# Designing a minibinder against a bS18 alanine N-acetyltransferase

The target is the [ribosomal protein bS18]-alanine N-acetyltransferase from an Oscillospiraceae bacterium.

Target sequence: MSRIDEIYYAEKCCFGEPWSLAMLESEIENPLSFIETVRRDEKTVGYALGRVVADEAELLKICVLCDYRRQGIAEKMLLELLAKMREKGAAACYLEVRSRNLPAISLYKRFGFAEVGLRKNYYHDDDAVLMKKEL

Starting binder: GPKYEVEILELNIEELIKLKKEKGMTLFPMRPEDAADKDGNLISHEEALENTIEKVKNLDPDYTSLPEIYVVPTEDYKTYYALIPTPIEKQ

This is the structural model for those sequences.
């Protein structure tokens, strides 16, 4: 299985409405984007995608395979992404998260993100909470 | 809902930062899902631009008003970002 196929497998396992392989490939090829991966047992067990445009960063995706959760993997990737965002000159990082995803919201709050808005019905079956961290 | 005036601007990064600051706006980059059809196949950049404009016009954020939207392509025209009002931070 290629590295992109491992990332796509993780995407399908983590999200109810996953990006297609084509969408994932297109974002990874985007020069404004960057990816962090974590490997265990010779496979990709987590990945995260970020962008920096001008002085703003965005966390697009973060996921960890179910069997590898609660081992600090998401935290490690988030720290690495935030460091890269600072290196690229971002003053703030934004993200959108399902309002029902309380574990993710809790993680982001521990990393200094604050809720700054709500986008009603942004997802098919949920609202998006907009969160921001000063960098 | 309110009528938004959309203007497409070709700006470099310095001009983009200046406009963002001058207007008090935040970036909303084109989402990958807006550049794909319902089956997940990529669509033309022109179609993706139209989807992005429609998405930002229909955002229901905690903003006071959205009088203007600027859309800025990247130099390679492979993606776009909109300038939208900065969200008001919740207490």
């Amino acid at each position: 299985m290629s590295r992109i196929d491992e990332i796509y497998y993780a995407e399908k396992c983590c999200f109810g409405e996953p990006w297609s392989l084509a969408m994932l490939e297109s974002e990874i090829e985007n020069p404004l984007s960057f990816i962090e991966t974590v490997r265990r047992d010779e496979k990709t067990v987590g990945y995260a995608l970020g962008r920096v445009v001008a002085d703003e960063a965005e966390l697009l995706k973060i996921c960890v395979l179910c069997d590898y959760r609660r081992q600090g993997i998401a935290e490690k990737m988030l720290l690495e992404l935030l460091a890269k965002m600072r290196e690229k000159g971002a003053a703030a990082c934004y993200l959108e998260v399902r309002s029902r995803n309380l574990p993710a919201i809790s993680l982001y709050k521990r990393f200094g993100f604050a809720e700054v808005g709500l986008r009603k019905n942004y997802y098919h079956d949920d609202d998006a909470v907009l969160m921001k961290k000063e960098l | 809902g309110p009528k938004y005036e959309v203007e497409i601007l070709e700006l470099n990064i310095e001009e983009l930062i200046k406009l963002k600051k001058e207007k008090g706006m935040t970036l909303f980059p084109m989402r990958p899902e807006d550049a794909a059809d319902k089956d997940g196949n990529l669509i033309s950049h022109e179609e993706a631009l139209e989807n992005t404009i429609e998405k930002v016009k229909n955002l229901d954020p905690d903003y006071t008003s959205l009088p203007e939207i600027y859309v800025v392509p990247t130099e390679d025209y492979k993606t776009y970002y909109a300038l939208i009002p900065t969200p008001i931070e919740k207490q």

All structures and outcomes here are computer predictions, and none has been checked by experiment.

1. The first variant is I17->L + L42->F. In the starting binder, I17 in the first helix rests on target A54, and loop residue L42 lies against target A22, M23 and S26. Predicted binding is much weaker. The complex cannot be modelled with confidence, so there are no new contacts to read and neither swap can be singled out.

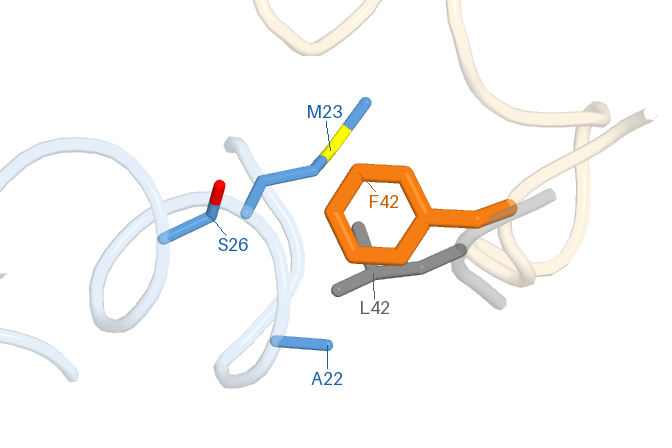
L42->F beside target A22, M23 and S26, with the old side chain in gray, the new one in orange and target residues in blue. Here and below, any dashes link polar atoms that lie close in one sampled model; the text follows the consensus of the predictions, so the two can differ.

2. E33->L + I88->Y changes two binder loop residues: E33 hydrogen-bonds to target W19, and I88 grazes target V116. The pair is expected to reduce affinity sharply. L33 meets target W19 and M23, and Y88 covers target V116 and G117, but binder L59 and P87 lose their contacts. The added hydrophobic surface may not repay those losses and the missing hydrogen bond.

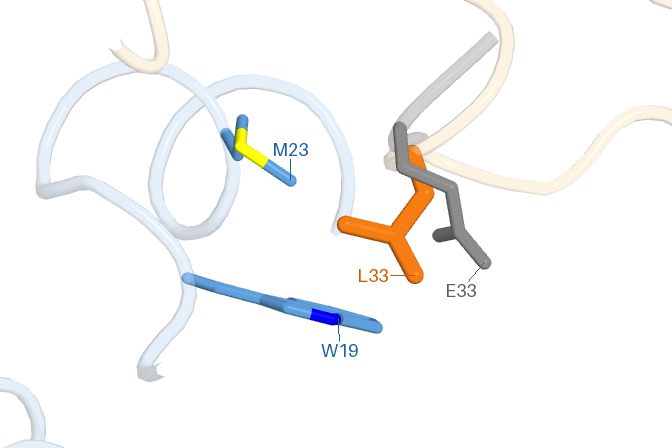
E33->L with target W19 and M23.

3. In F28->L + E33->M, the binder gives up a second-strand ring that leans on target R119, along with the glutamate bonded to target W19. This is predicted to diminish binding greatly, and no reliable placement emerges. Both variants lacking E33 fare badly, which hints that its hydrogen bond matters, though neither changes it alone.

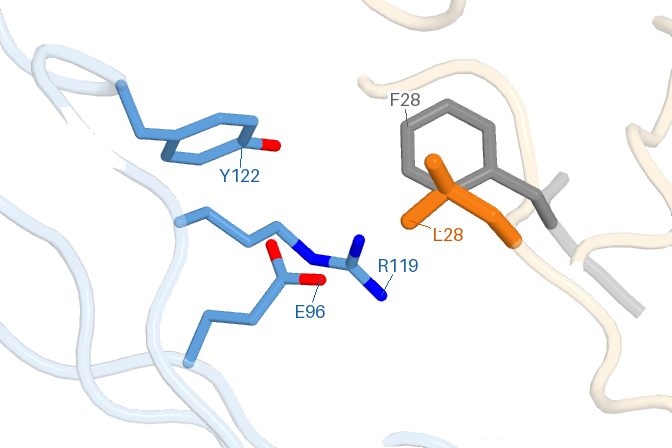
F28->L with target E96, R119 and Y122.

4. Next is L27->M + F28->L + E89->K. Binder L27 touches target V53 and E56, with a backbone hydrogen bond to the latter; F28 contacts target R119, and loop residue E89 target V116. Predicted binding is far weaker. The binder shifts, M27 keeps only target V53, L28 hardly reaches R119, and K89 has no stable partner. Losing the backbone bond, which probably holds the strand in register, is one plausible cause.

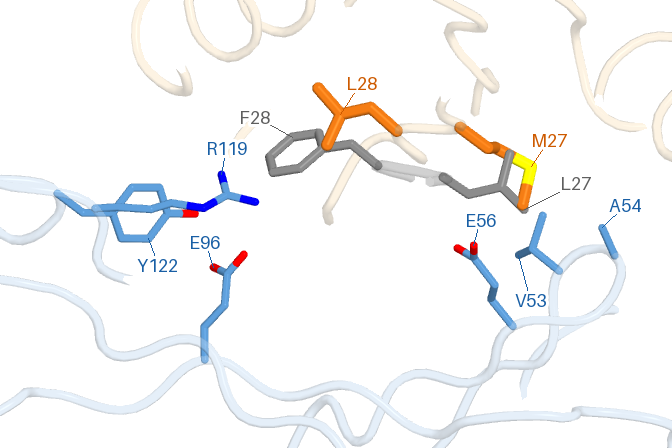
L27->M + F28->L with target V53, A54, E56, E96, R119 and Y122.

5. A36->I + L59->M alters binder loops at both ends of the interface, where A36 touches target M23 and L59 touches target Y122. Expected affinity drops steeply. I36 still meets M23 and M59 moves to target R119, but binder P32 loses target E27 and binder L42 loses M23. A larger residue at 36 may push its neighbours off the target helix.

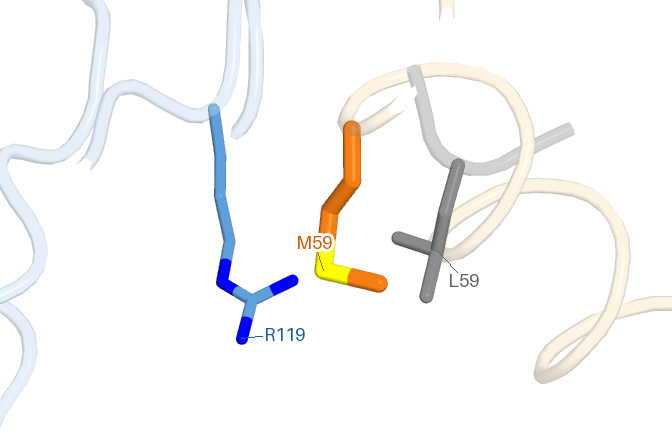
L59->M near target R119, with the old binder superimposed on the new pose.

6. In I13->S + E50->K, binder I13 in the first helix lies on target A54, while E50 in the second helix has no lasting target contact. Predicted binding is stronger, and this becomes the working design. S13 only brushes A54, K50 remains without a partner, and binder R31 is no longer close to the similarly charged target R51. Less repulsion could help, but the contacts offer no clear explanation.

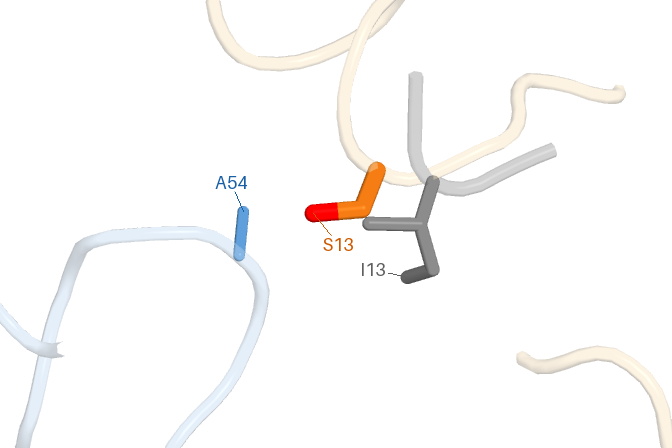
I13->S beside target A54.

7. T64->P + T79->L replaces two binder loop threonines: T64 makes no consistent target contact, and T79 skims target N30 and R51. Predicted binding is essentially unchanged, so the working design stands. L79 settles against N30 and P64 stays free, suggesting that a little extra contact at this edge is worth little.

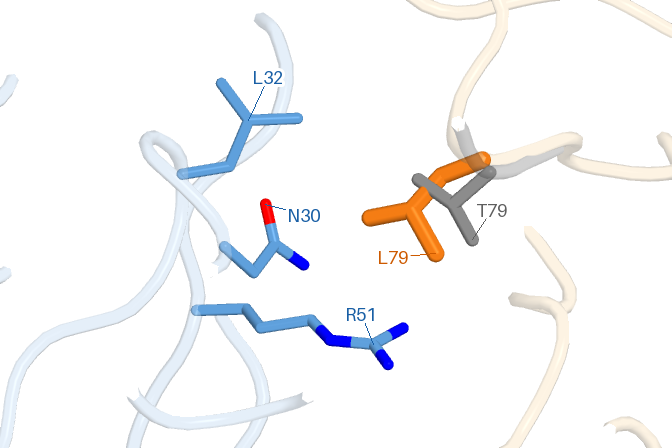
T79->L with target N30, L32 and R51.

8. F28->Y + P29->R acts on the binder's second strand, where F28 now contacts target R119 and Y122, and P29 sits against target E58. The variant is predicted to diminish binding severely. R29 forms a salt bridge with E58, but the binder moves and Y28 keeps only slight contact. Binder K20 loses its bridge to target D55, and L27 its backbone bond to target E56. The new ion pair seems to come at the expense of the strand's seating.

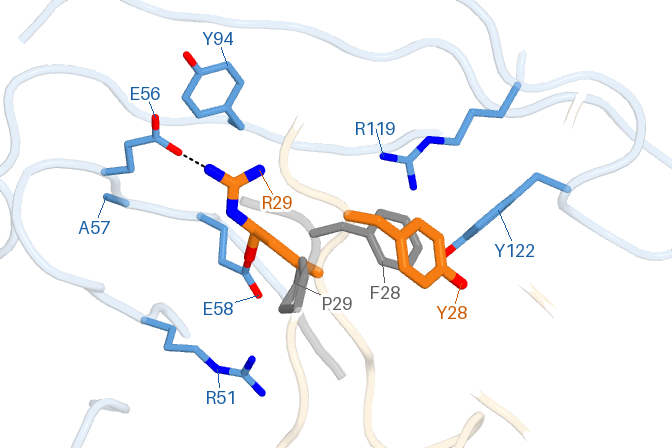
P29->R + F28->Y with target R51, E56, A57, E58, Y94, R119 and Y122.

9. The swaps are G40->N + P87->I. Binder loop residue G40 makes a backbone hydrogen bond to target S20, and P87 in the fourth strand lies on target V116 and L130. Predicted binding is weaker. N40 keeps the bond and adds contact with target S20 and M23, but I87 merely grazes target V116 and G117, and binder L42 slips off target S26. Glycine and proline both have unusual backbone preferences, so either replacement could disturb the local shape.

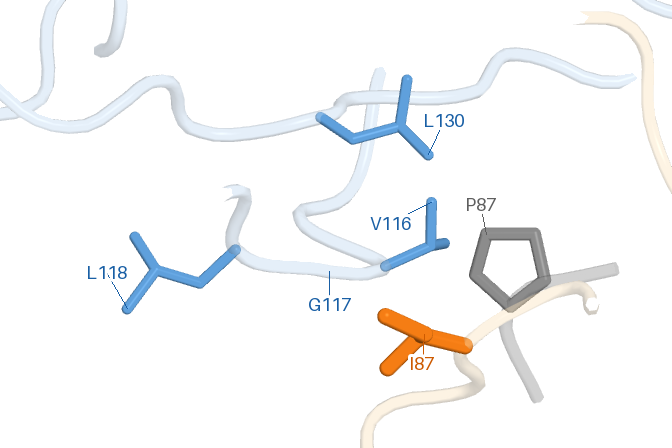
P87->I with target V116, G117, L118 and L130.

10. L42->E + L59->F exchanges two binder loop leucines, L42 on target A22, M23 and S26, and L59 on target R119 and Y122. A large loss of affinity is expected. F59 finds target R119 and L130, but E42 disengages, the binder shifts, and its A36 and G40 lose their hold on target M23 and S20. A carboxylate is probably a poor match for this largely nonpolar patch.

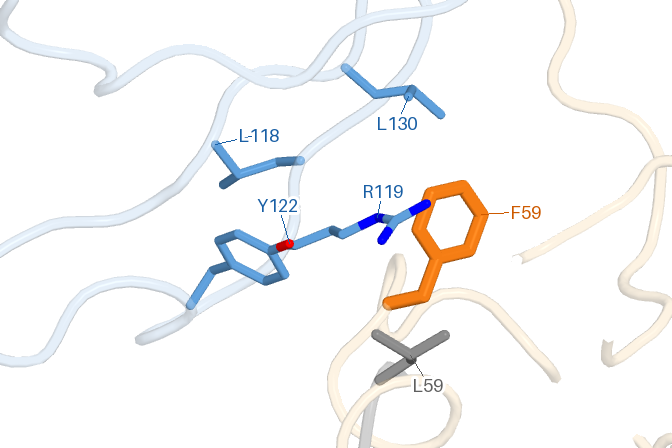
L59->F with target L118, R119, Y122 and L130.

11. With A36->L + P87->A, the binder's contact with target M23 gets a bigger side chain, and its contact with target V116 and L130 a smaller one. Predicted binding falls a long way. The binder repositions, A87 touches nothing steadily, and L36 only skims target M23 and S26, while binder G40 and L42 lose contacts nearby. As in variant 5, bulk at 36 may pry the loop away.

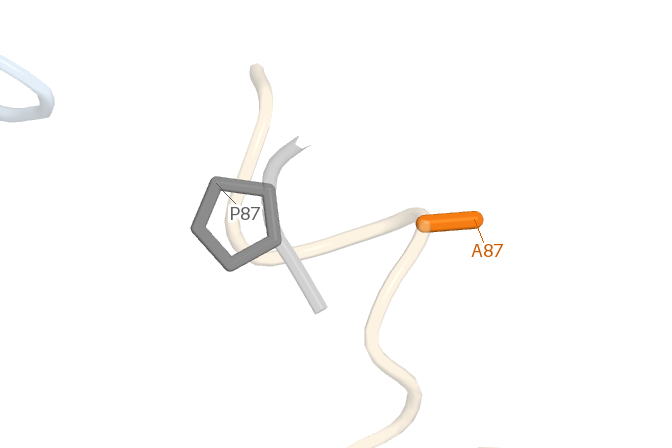
P87->A with the old binder superimposed on the new pose and no target residue near enough to draw.

12. P32->H + T74->D involves two binder loops: P32 nestles among target W19, M23 and E27, and T74 touches target L32. These swaps are expected to reduce affinity greatly. H32 retains all those partners and hydrogen-bonds to E27, yet binder E33 loses its bond to W19, and D74 nearly leaves L32. The loop may need proline's rigidity, or the aspartate may sit badly beside a leucine.

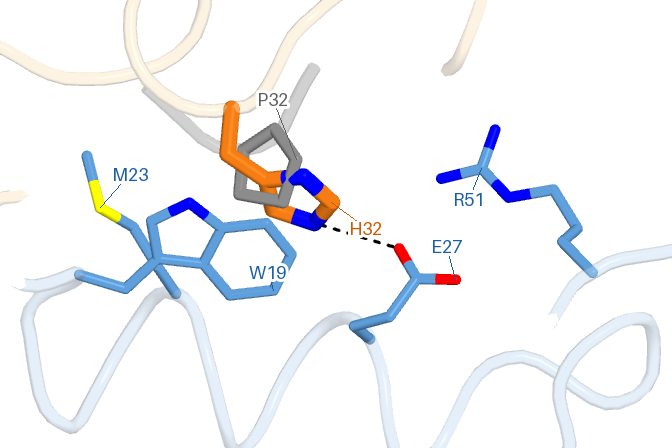
P32->H with target W19, M23, E27 and R51.

13. In S13->R + T26->N, binder S13 has only a glancing contact with target A54, and T26 in the second strand currently leans on target E56. The pair is predicted to boost binding and is carried forward as the working design. In a shifted pose, R13 lies along A54 and hydrogen-bonds to its backbone, while N26 contacts and hydrogen-bonds to target Y94. Either new bond could contribute, and both join a polar side chain to an available partner.

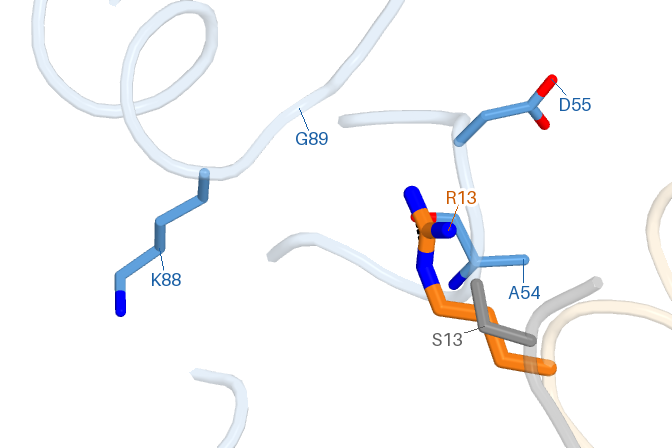
S13->R with target A54, D55, K88 and G89.

14. F28->M + Y80->F changes the binder residue against target R119 and a fourth-strand tyrosine against target V53. Expected affinity stays about level, and the variant is not kept. M28 holds the R119 contact, and F80 touches target L32 as well as V53. Apparently neither the ring at 28 nor the hydroxyl at 80 is essential.

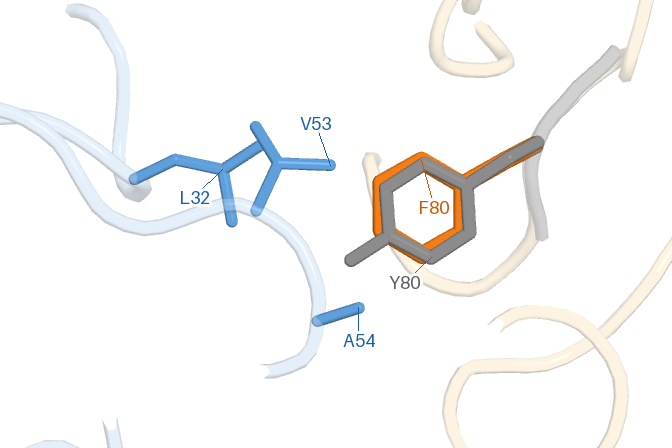
Y80->F with target L32, V53 and A54.

15. This variant is K20->Y + L42->S + Y63->L. Binder K20, in the first helix, forms salt bridges with target D55 and E56, and L42 covers target A22, M23 and S26. Loop residue Y63 rests on target R119 and pairs backbones with target K120. Binding is predicted to weaken. Y20 offers a hydrogen bond to D55 in place of the bridges, S42 scarcely reaches S26, and L63 keeps the backbone bond but leaves R119. Binder E33 also loses its bond to target W19, leaving several possible causes.

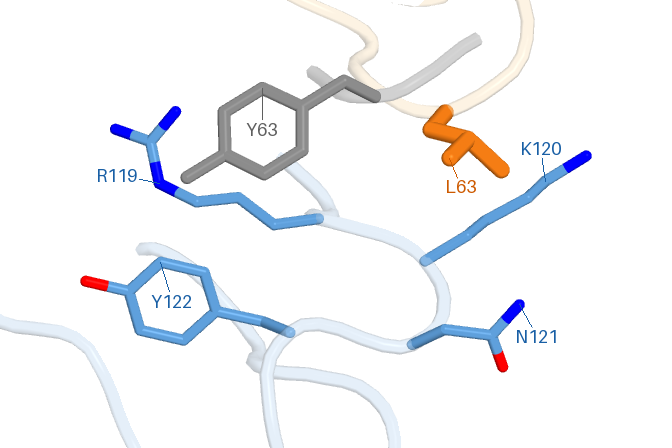
Y63->L with target R119, K120, N121 and Y122.

16. F28->Y + T64->V adds a hydroxyl to the binder ring on target R119 and removes one from a loop residue lightly touching target L118 and R119. Predicted binding hardly moves, and the working design stays. Both new residues keep the old contacts. Since tyrosine is tolerated here, P29->R becomes the likelier source of the loss in variant 8, although the backgrounds differ.

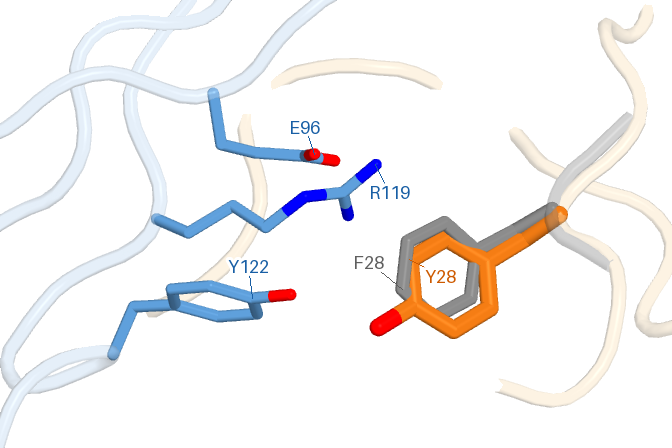
F28->Y with target E96, R119 and Y122.

17. In K20->R + L27->K, binder K20 bridges to target D55 and E56, while L27 lies against E56 and bonds to it through the backbone. The combination is expected to reduce affinity. R20 preserves the bridges, and K27 gains its own to E56 plus a hydrogen bond to the backbone of target V53. But the original backbone bond to E56 disappears, as in variants 4 and 8, suggesting that side-chain bonds substitute poorly for it.

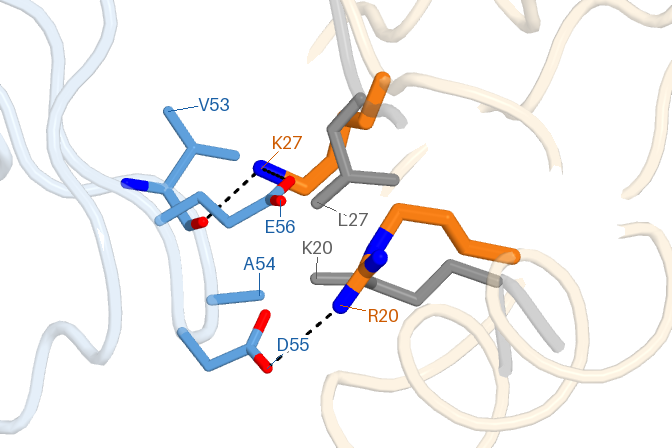
L27->K + K20->R with target V53, A54, D55 and E56.

18. N26->I + F28->N + E68->L replaces the binder's hydrogen-bonding partner for target Y94, its ring on target R119, and a third-strand glutamate salt-bridged to R119. Predicted binding is stronger, making this the working design. I26 lies against Y94, N28 hydrogen-bonds to R119, and L68 has little contact. Binder T64 takes over from S65 in bonding to the backbone of target L118, and binder L66 reaches target G117. The gain may come from this rearrangement; no swap is isolated, but the Y94 hydrogen bond and the R119 salt bridge both appear dispensable.

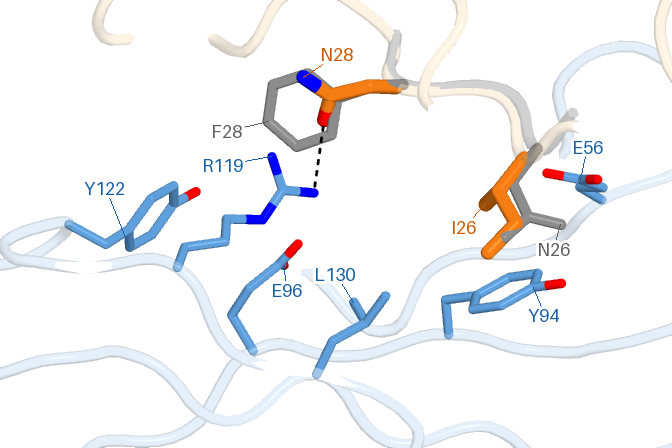
N26->I + F28->N with target E56, Y94, E96, R119, Y122 and L130.

Variant 18 is the best design overall. It differs from the start by I13->R + T26->I + F28->N + E50->K + E68->L, and has a confidently modelled interface and much stronger predicted binding.

Final binder: GPKYEVEILELNREELIKLKKEKGMILNPMRPEDAADKDGNLISHEEALKNTIEKVKNLDPDYTSLPLIYVVPTEDYKTYYALIPTPIEKQ

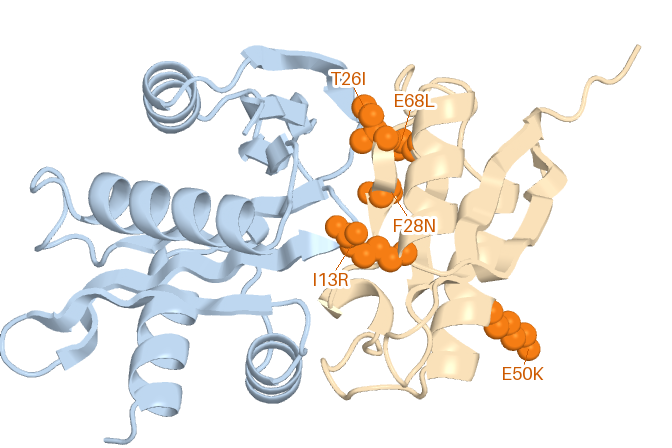
The final complex, with the target in pale blue, the binder in pale orange and side chains that differ from the start as orange spheres.

The predictions favor a binder that keeps its second strand seated on the target. Binder L27 supplies the backbone bond to target E56, with P29 against target V53 and E58, M30 bonded through its backbone to target R51, and R31 bridging to target E58 and E96. Alongside, the target's A54–E56 turn suits long, positive side chains such as binder R13 and K20. Target Y94 accepts isoleucine or asparagine at binder position 26. Position 28, facing target R119, accommodates phenylalanine, tyrosine or methionine, and the best design uses a hydrogen-bonding asparagine, though both leucine variants fared badly. Binder Y63 and T64 add bonds to the backbone of target K120 and L118.

Around target W19–E27, the models prefer the original binder loop: a rigid P32, E33 to hydrogen-bond to W19, a small A36, G40 and a medium-sized, nonpolar L42. They argue against bulk at 36, an aromatic or polar residue at 42, and replacing the prolines at 29, 32 or 87, with the caveat that every swap came with others. Above all, they disfavor gaining one attractive side-chain contact at the cost of the backbone bonds and neighbouring contacts that hold the binder in place.